# Editing a nanobody against small ribosomal subunit protein bS20

Target, bacterial small ribosomal subunit protein bS20: MANTKTAKKQILVSRRNQERNVHFKTMLKTSIKKARTAMAGEDKEAAKAALDAAVKRIYKSATKRLIKKQNASRKVSRLMLAFNRQFGEKAEA

Starting nanobody (VHH), numbered sequentially along the chain: QVQLVESGGGLVQVGGSLRLSCVVSGSIFGPYLIGWYRQAPGKRREMVADIMFFGTTTYAGSVKGRFTISRDNAKKTSYLQMNNVKPEDTGVYYCRLFSGGYYWGQGTQVTVSS

Backbone model:
Amino acid sequence: MANTKTAKKQILVSRRNQERNVHFKTMLKTSIKKARTAMAGEDKEAAKAALDAAVKRIYKSATKRLIKKQNASRKVSRLMLAFNRQFGEKAEA
Amino acid sequence: QVQLVESGGGLVQVGGSLRLSCVVSGSIFGPYLIGWYRQAPGKRREMVADIMFFGTTTYAGSVKGRFTISRDNAKKTSYLQMNNVKPEDTGVYYCRLFSGGYYWGQGTQVTVSS
Repeated sequence: MANTKTAKKQILVSRRNQERNVHFKTMLKTSIKKARTAMAGEDKEAAKAALDAAVKRIYKSATKRLIKKQNASRKVSRLMLAFNRQFGEKAEA
Repeated sequence: QVQLVESGGGLVQVGGSLRLSCVVSGSIFGPYLIGWYRQAPGKRREMVADIMFFGTTTYAGSVKGRFTISRDNAKKTSYLQMNNVKPEDTGVYYCRLFSGGYYWGQGTQVTVSS
């Protein structure tokens, strides 16, 4: 006979984890969108600040294991390339 | 591979100023963050200031208003301008780089004399 308390606890924990992950993923998407929106504008300083914030959120998301490190590196690289395309600066190598 | 070299440390009088430099060499891919940390004898290493790739800064409360962190991405160099120094600022100052991993310099000694 299955342990009903254990099964109910597992369902509750799974739902809580899913809701937390959705929240963090939404904040990550929002931060990246804000950076891309700022890069589409003409205010280079606002774009720099938004990009710094997005990079920080991407790195924190990798630390929290919401995304893999390789995925975080790719996201950062793509944002830097988009910034350089808009404002003509090159990423440090 | 990646190396950080701090310089500019030395003896400074209370109330004086000193500028530290951190030169990054080697291959770095993507944006990197720079931080300055310090360690006094018998104490744990603590954050002093950090600066993100495009210039966003953060300071420890004990140095806010007295120290200024900056960076020159073309020269791969970070500076820590220390003004109005106090005896409590004595310690070894380390540069830290974050770009997917952490890299530390060997440190430079700052001694504040009265």

All structures and binding effects described here were computed, not measured.

## I28V and F54Y

Due to I28V and F54Y, the predicted interaction was severely undermined. In CDR2 of the starting design, Phe54 lay against the target's Lys48, Leu51, Asp52, Met80 and Phe83, and its backbone hydrogen-bonded to Asp52. Ile28, in CDR1, had no stable contact. The mutant could not be placed reliably. Tyrosine's hydroxyl may have suited that largely hydrophobic patch poorly, but the two edits were not separated.

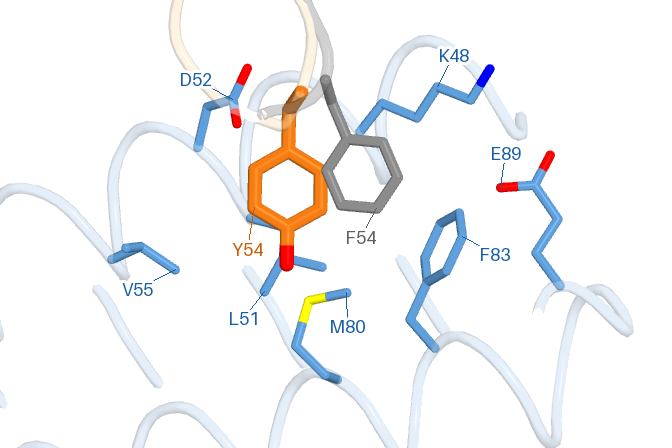
F54Y on the starting pose, with the old side chain gray, the new one orange and target residues, including Leu51, Asp52, Met80 and Phe83, blue. Each close-up shows one of several predicted models, with close polar atoms joined by dashes; a bond that most other predictions lack is treated as absent in the text.

## I28D

Introduced into the current lead, still the starting design, I28D produced a loss in predicted binding. The edit put a charge in place of a hydrophobic CDR1 side chain and left the binding mode uncertain. Since Ile28 had no lasting hold on the target, the contacts did not explain the loss.

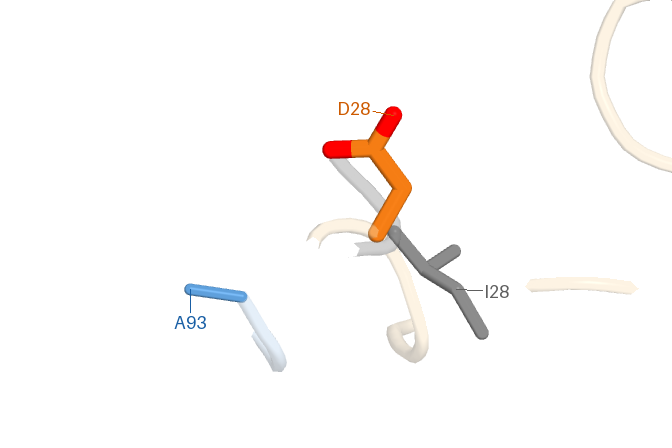
I28D on the starting pose, shown with the target's Ala93.

## F98M

With F98M, the modelled affinity for the target was raised relative to the current lead. Phe98, in CDR3, had rested against the target's Tyr59, and Met98 kept the same partner. A flexible, unbranched side chain may have fitted the tyrosine ring better than a second rigid ring did, although the contacts alone did not show why. This mutant became the lead.

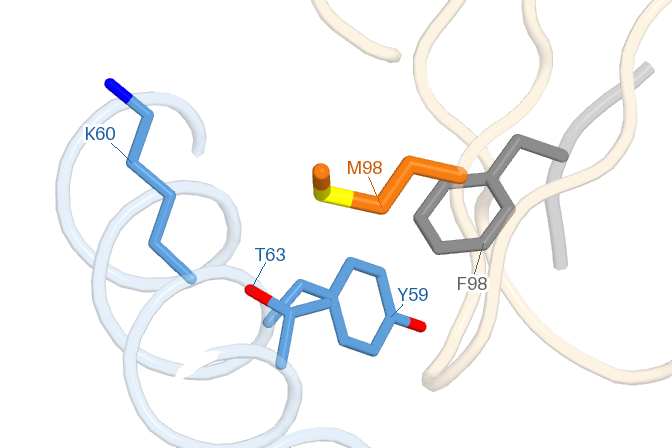
F98M with the target's Tyr59, Lys60 and Thr63.

## F53L

With F53L in place, predicted binding was much weaker than for the current lead. The ring of Phe53, in CDR2, had touched the target's Met80 while its backbone hydrogen-bonded to Asp52. No dependable pose emerged with leucine. Hydrophobic character alone was apparently insufficient, and the ring's size or flatness may have helped to seat the loop.

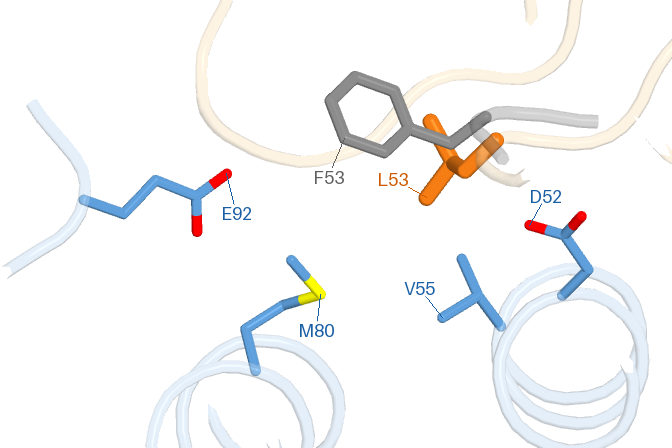
F53L on the lead's pose, near the target's Asp52, Val55 and Met80.

## P31W and M52K

Due to P31W and M52K, the computed interaction was greatly weakened. Pro31, in CDR1, had sat against the target's Val76 and Met80, with a backbone hydrogen bond to Tyr59. The binder's Met52, in CDR2, had lain along the target's Asp52 and Lys56. The mutant's position was unresolved. Tryptophan could have crowded the proline's site, or the new lysine could have been repelled by Lys56.

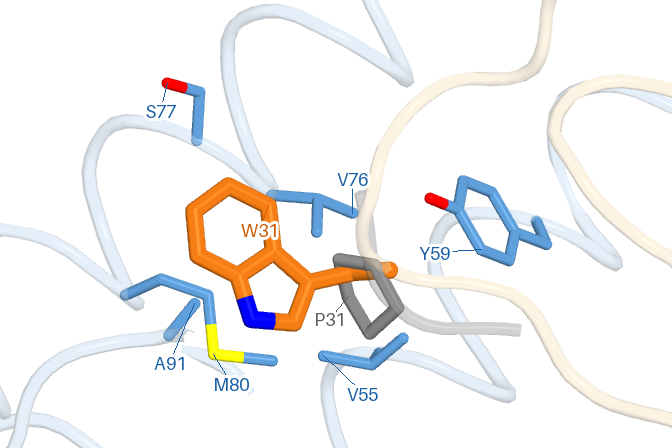
P31W with the target's Val55, Tyr59, Val76 and Met80.

## M52N and G55R

Introduced into the current lead, M52N and G55R reduced predicted binding. The binder's Asn52 hydrogen-bonded to the target's Asp52 but lacked methionine's contact with Lys56. Arg55 made no persistent contact, whereas the backbone of Gly55 had bonded to Asp52.

The pose shifted. The binder's Phe53 reached the target's Val55, and its Tyr103 hydrogen-bonded to Lys69, but Phe53 and Phe54 both lost their backbone bonds to Asp52, and Phe54 no longer leaned on it. The new contacts apparently could not replace the grip of the CDR2 backbone.

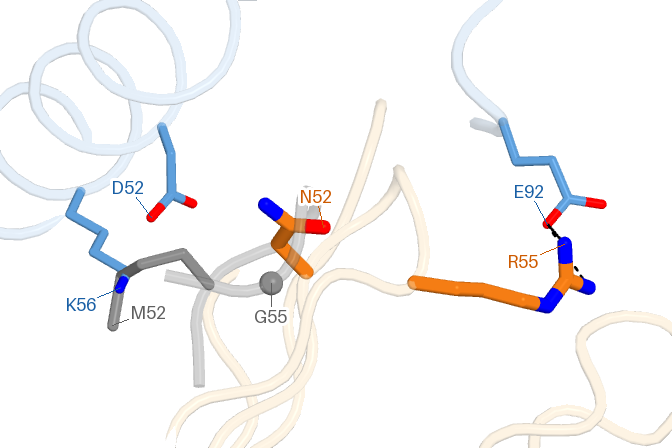
M52N and G55R with the target's Asp52, Lys56 and Glu92.

## P31I and M98L

For P31I with M98L, the predicted affinity was lowered relative to the current lead. Ile31 retained none of proline's contacts with the target's Tyr59, Val76 and Met80, while Leu98 still met Tyr59. The binder's Thr58 and Tyr102 gained hydrogen bonds to the target's Lys56 and Thr63, respectively, but Phe53 lost its backbone bond to Asp52. Disengagement of CDR1 was a plausible cause, though leucine may have contributed.

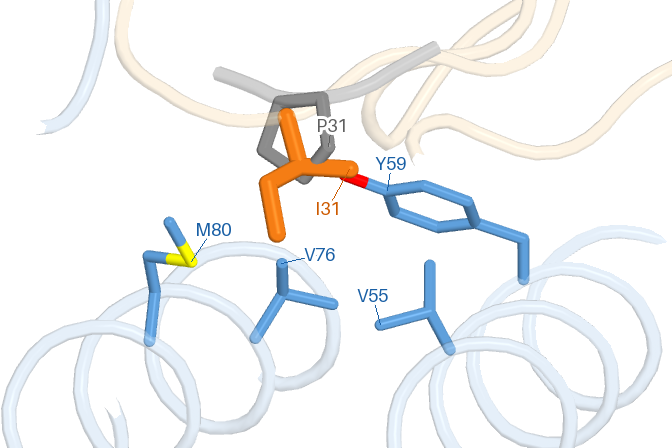
P31I with the target's Val55, Tyr59, Val76 and Met80.

## F54L and T56V

With F54L and T56V in place, modelled binding was far weaker than for the current lead. The binder's Thr56, in CDR2, had nestled against the target's Asp52 and hydrogen-bonded to it through both backbone and side chain. Valine has a similar shape but no hydroxyl, and leucine offers less surface than Phe54 had presented to Leu51, Met80 and Phe83. Either could explain why no convincing complex formed.

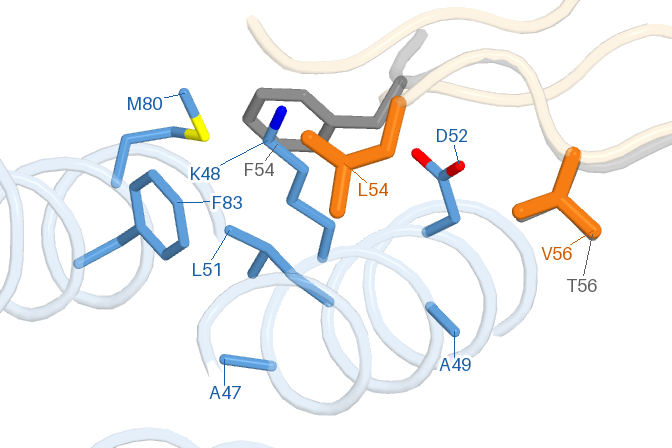
F54L and T56V on the lead's pose, near the target's Lys48, Leu51, Asp52, Met80 and Phe83.

## T56I and Y102H

Due to T56I and Y102H, the predicted interaction was undermined. Isoleucine, like valine, removed the hydroxyl that the binder's Thr56 had offered to the target's Asp52. In CDR3, histidine replaced a tyrosine that had rested on the target's Thr63. The mutant had no well-defined pose. Leaving a carboxylate without its partner may have been costly, but His102 could have shared the blame.

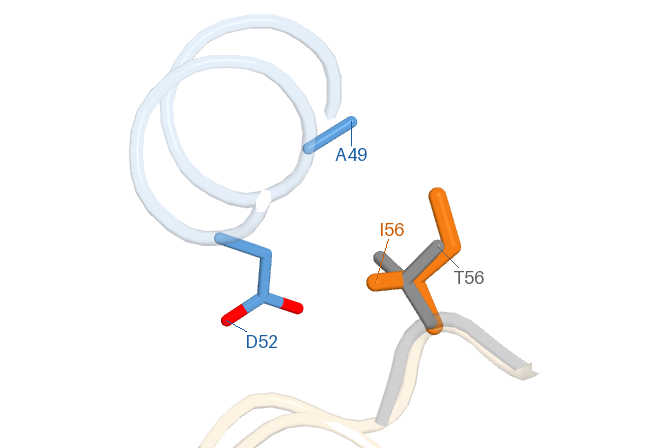
T56I on the lead's pose, beside the target's Ala49 and Asp52.

## F54H

Introduced into the current lead, F54H produced a loss in computed binding. The nanobody adopted a different pose, in which His54 touched the target's Met80 and Leu81. Phenylalanine's contacts with Lys48, Leu51, Asp52 and Phe83 were gone, as was its backbone hydrogen bond. This single edit suggested that a smaller, more polar ring could not hold the original site.

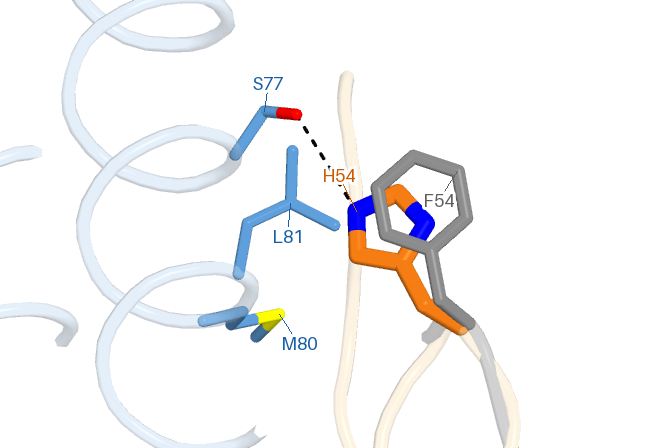
F54H with the target's Ser77, Met80 and Leu81, the earlier binder superposed on the mutant's pose.

## P31L and T56S

With P31L and T56S, the expected affinity fell below that of the current lead. Leu31 kept the target's Val76 and Met80 and added Leu51, Val55 and Ala91, but lost the backbone bond to Tyr59. Ser56 still hydrogen-bonded to the target's Asp52, though without threonine's backbone bond or close packing. The binder's Phe54 also left Met80. Broader hydrophobic contact in CDR1 seemingly did not offset these losses.

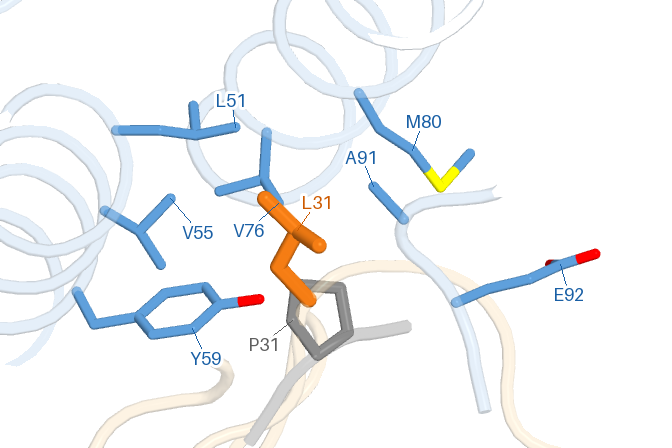
P31L with the target's Leu51, Val55, Tyr59, Val76, Met80 and Ala91.

## F54E

With F54E in place, predicted binding was much weaker than for the current lead, and the mutant could not be positioned with any certainty. Glutamate put a negative charge where the ring had met the target's Leu51, Met80 and Phe83, close to the acidic Asp52. Lost hydrophobic contact and charge repulsion were both likely penalties, consistent with a preference for a nonpolar ring here.

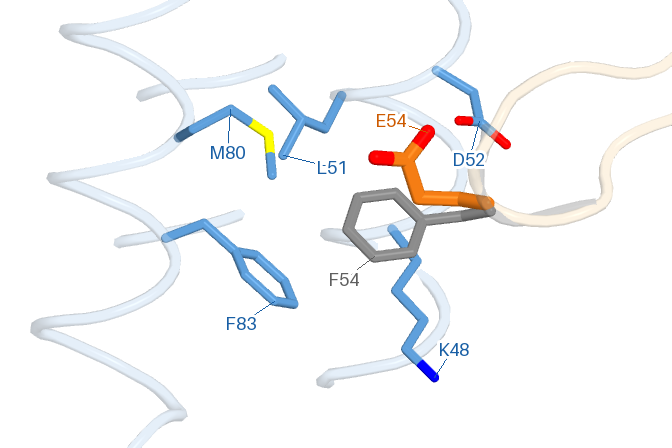
F54E on the lead's pose, among the target's Lys48, Leu51, Asp52, Met80 and Phe83.

## P31F and G100Y

Due to P31F and G100Y, the modelled interaction was weakened. Phe31 preserved proline's contacts and added the target's Leu51 and Val55. In CDR3, Gly100 had only grazed the target's Tyr59, Ala62, Thr63 and Lys69, whereas Tyr100 pressed against Tyr59, Lys69, Ala72 and Ser73 and hydrogen-bonded to Ser73. The only contact lost was the backbone bond from the binder's Thr56 to Asp52. The added bulk may have disturbed the seating of CDR2, so a larger footprint was no guarantee of better predicted binding.

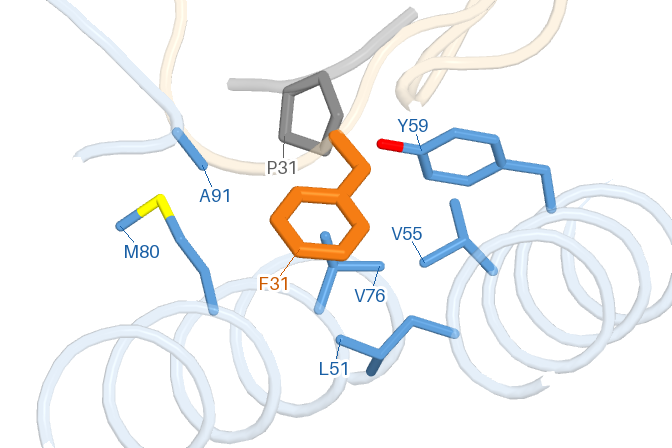
P31F with the target's Leu51, Val55, Tyr59, Val76 and Met80.

## D50Y and M52Q

Introduced into the current lead, D50Y and M52Q produced a gain in predicted binding. Asp50, in CDR2, had only brushed the target's Lys56, while Tyr50 lay against it and formed a hydrogen bond. The binder's Gln52 kept methionine's contacts with the target's Asp52 and Lys56, and Pro31 picked up Val55. A polar amide plausibly suited those charged neighbors, but this mutant could not apportion the credit. Both edits joined F98M in the lead.

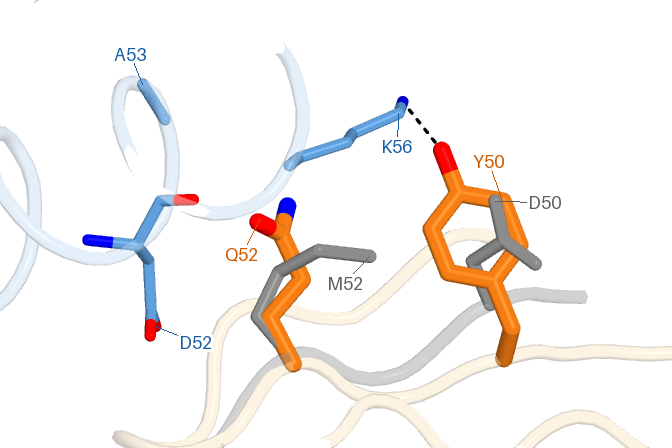
D50Y and M52Q with the target's Asp52, Ala53 and Lys56.

## F53N and G100I

For F53N with G100I, the computed affinity was sharply lowered relative to the current lead. No trustworthy pose remained. In this lead, Phe53's only steady contact was its backbone bond to the target's Asp52, so the ring may have mattered through loop shape, which would also fit F53L. Alternatively, branched isoleucine may have fitted poorly where Gly100 had skimmed the target's Tyr59 and Lys69.

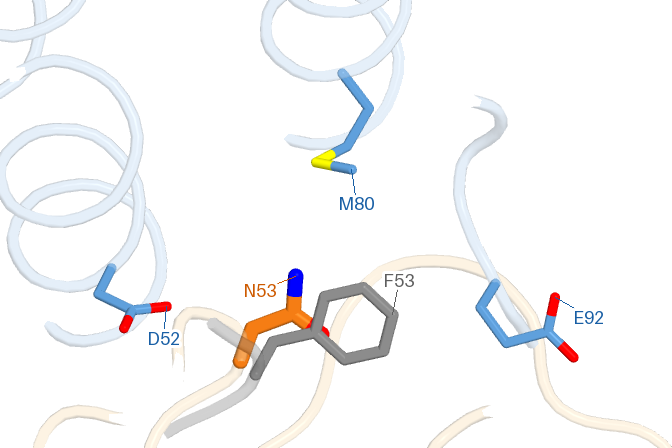
F53N on the lead's pose, near the target's Asp52, Met80 and Glu92.

## Y50D and S99L

With Y50D and S99L in place, predicted binding was far weaker than for the current lead. The first edit removed the tyrosine that had engaged the target's Lys56. The second enlarged Ser99, a small CDR3 residue lying against the target's Tyr59. The mutant's placement was unclear. Because earlier leads had accommodated Asp50, crowding by leucine was the likelier explanation, though it was not tested alone.

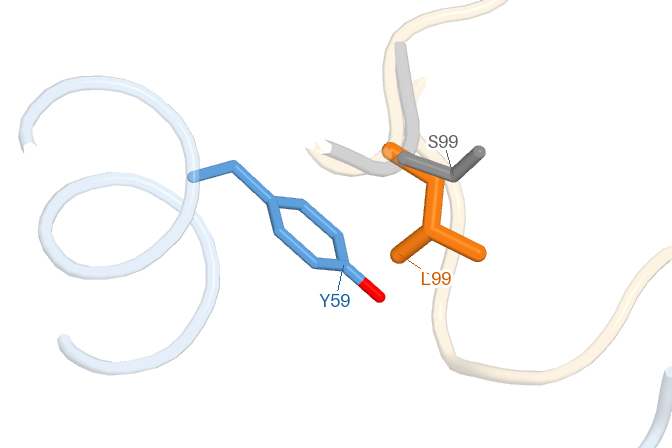
S99L on the lead's pose, beside the target's Tyr59.

## F29W and M98Q

Due to F29W and M98Q, the predicted interaction was undermined. CDR1 position 29 had no sustained target contact with either ring. Gln98 stayed against the target's Tyr59, but the binder's Ser99 lost that partner and Pro31 lost Val55. Glutamine's polar tip may have suited the aromatic surface less well than methionine did, or tryptophan may have altered CDR1 indirectly.

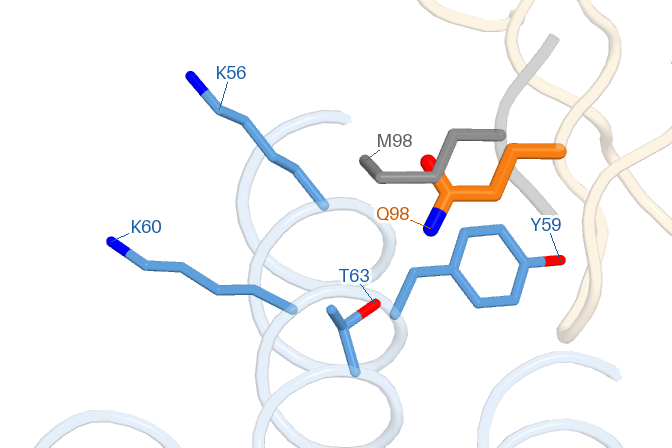
M98Q with the target's Lys56, Tyr59, Lys60 and Thr63.

## Q52M

Introduced into the current lead, Q52M produced a large loss in modelled binding. Methionine touched the target's Asp52 and Lys56 just as glutamine had, so the contacts did not account for the difference. The reversal did isolate position 52, however. At least alongside Tyr50, glutamine was strongly preferred, perhaps because it combines methionine's reach with a polar end suited to charged neighbors.

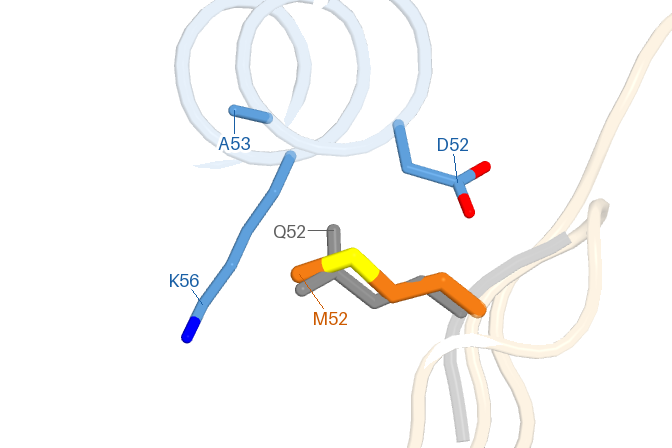
Q52M with the target's Asp52, Ala53 and Lys56.

## Y50D and G100N

With Y50D and G100N, the predicted affinity was raised relative to the current lead. The restored Asp50 formed a salt bridge with the target's Lys56, replacing tyrosine's hydrogen bond and packing. Where Gly100 had made only glancing contact, Asn100 lay against the target's Lys69 and hydrogen-bonded to its backbone and to Ser73. A compact amide may have gained these bonds without the bulk of tyrosine or isoleucine, although neither edit was isolated. Both were kept.

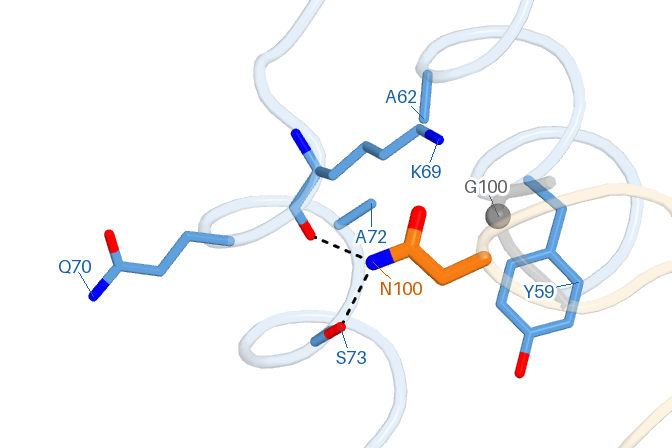
G100N with the target's Tyr59, Lys69, Ala72 and Ser73.

## The resulting design

That last mutant was the best overall. It differed from the start by M52Q, F98M and G100N, with position 50 back at aspartate. Its predicted binding was far better than that of the starting design, and its interface was modelled with moderate confidence.

Final nanobody: QVQLVESGGGLVQVGGSLRLSCVVSGSIFGPYLIGWYRQAPGKRREMVADIQFFGTTTYAGSVKGRFTISRDNAKKTSYLQMNNVKPEDTGVYYCRLMSNGYYWGQGTQVTVSS

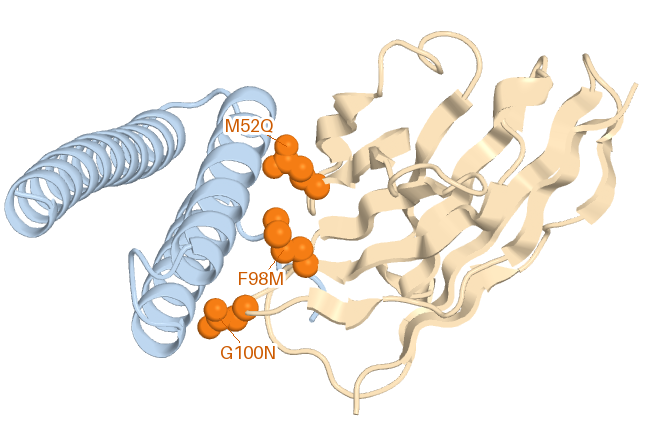
The whole final complex, with the target pale blue, the binder pale orange and the side chains that differ from the start as orange spheres.

## What bS20 wants from a binder

The predictions favored a CDR2 wrapped around the target's helical Asp52, with backbone hydrogen bonds from the binder's Phe53, Phe54, Gly55 and Thr56 and a further bond from the threonine hydroxyl. Single edits supported both phenylalanines, with Phe53 beside the target's Met80 and Phe54 against Leu51, Met80 and Phe83. Next to the target's Lys56, the preferred combination was an acidic residue at binder position 50 and glutamine at 52.

In CDR1, the predictions favored compact Pro31 against the target's Val55, Val76 and Met80, with its backbone bonded to Tyr59. The binder's Leu33, never varied, also touched Tyr59 and Lys56. In CDR3, they favored flexible, hydrophobic Met98 and small Ser99 on Tyr59, a short hydrogen-bonding side chain at position 100 for Lys69 and Ser73, and Tyr102 against Thr63.

The clearest things to avoid were polar or charged replacements for Phe54, leucine at 53, a return to methionine at 52 beside Tyr50, and aspartate at 28. Larger residues at 31, 55 or 99, bulky ones at 100, and loss of the hydroxyl at 56 were also disfavored, though only as parts of paired edits. Added contacts did not improve predicted binding in any mutant that gave up a CDR2 backbone bond to the target's Asp52.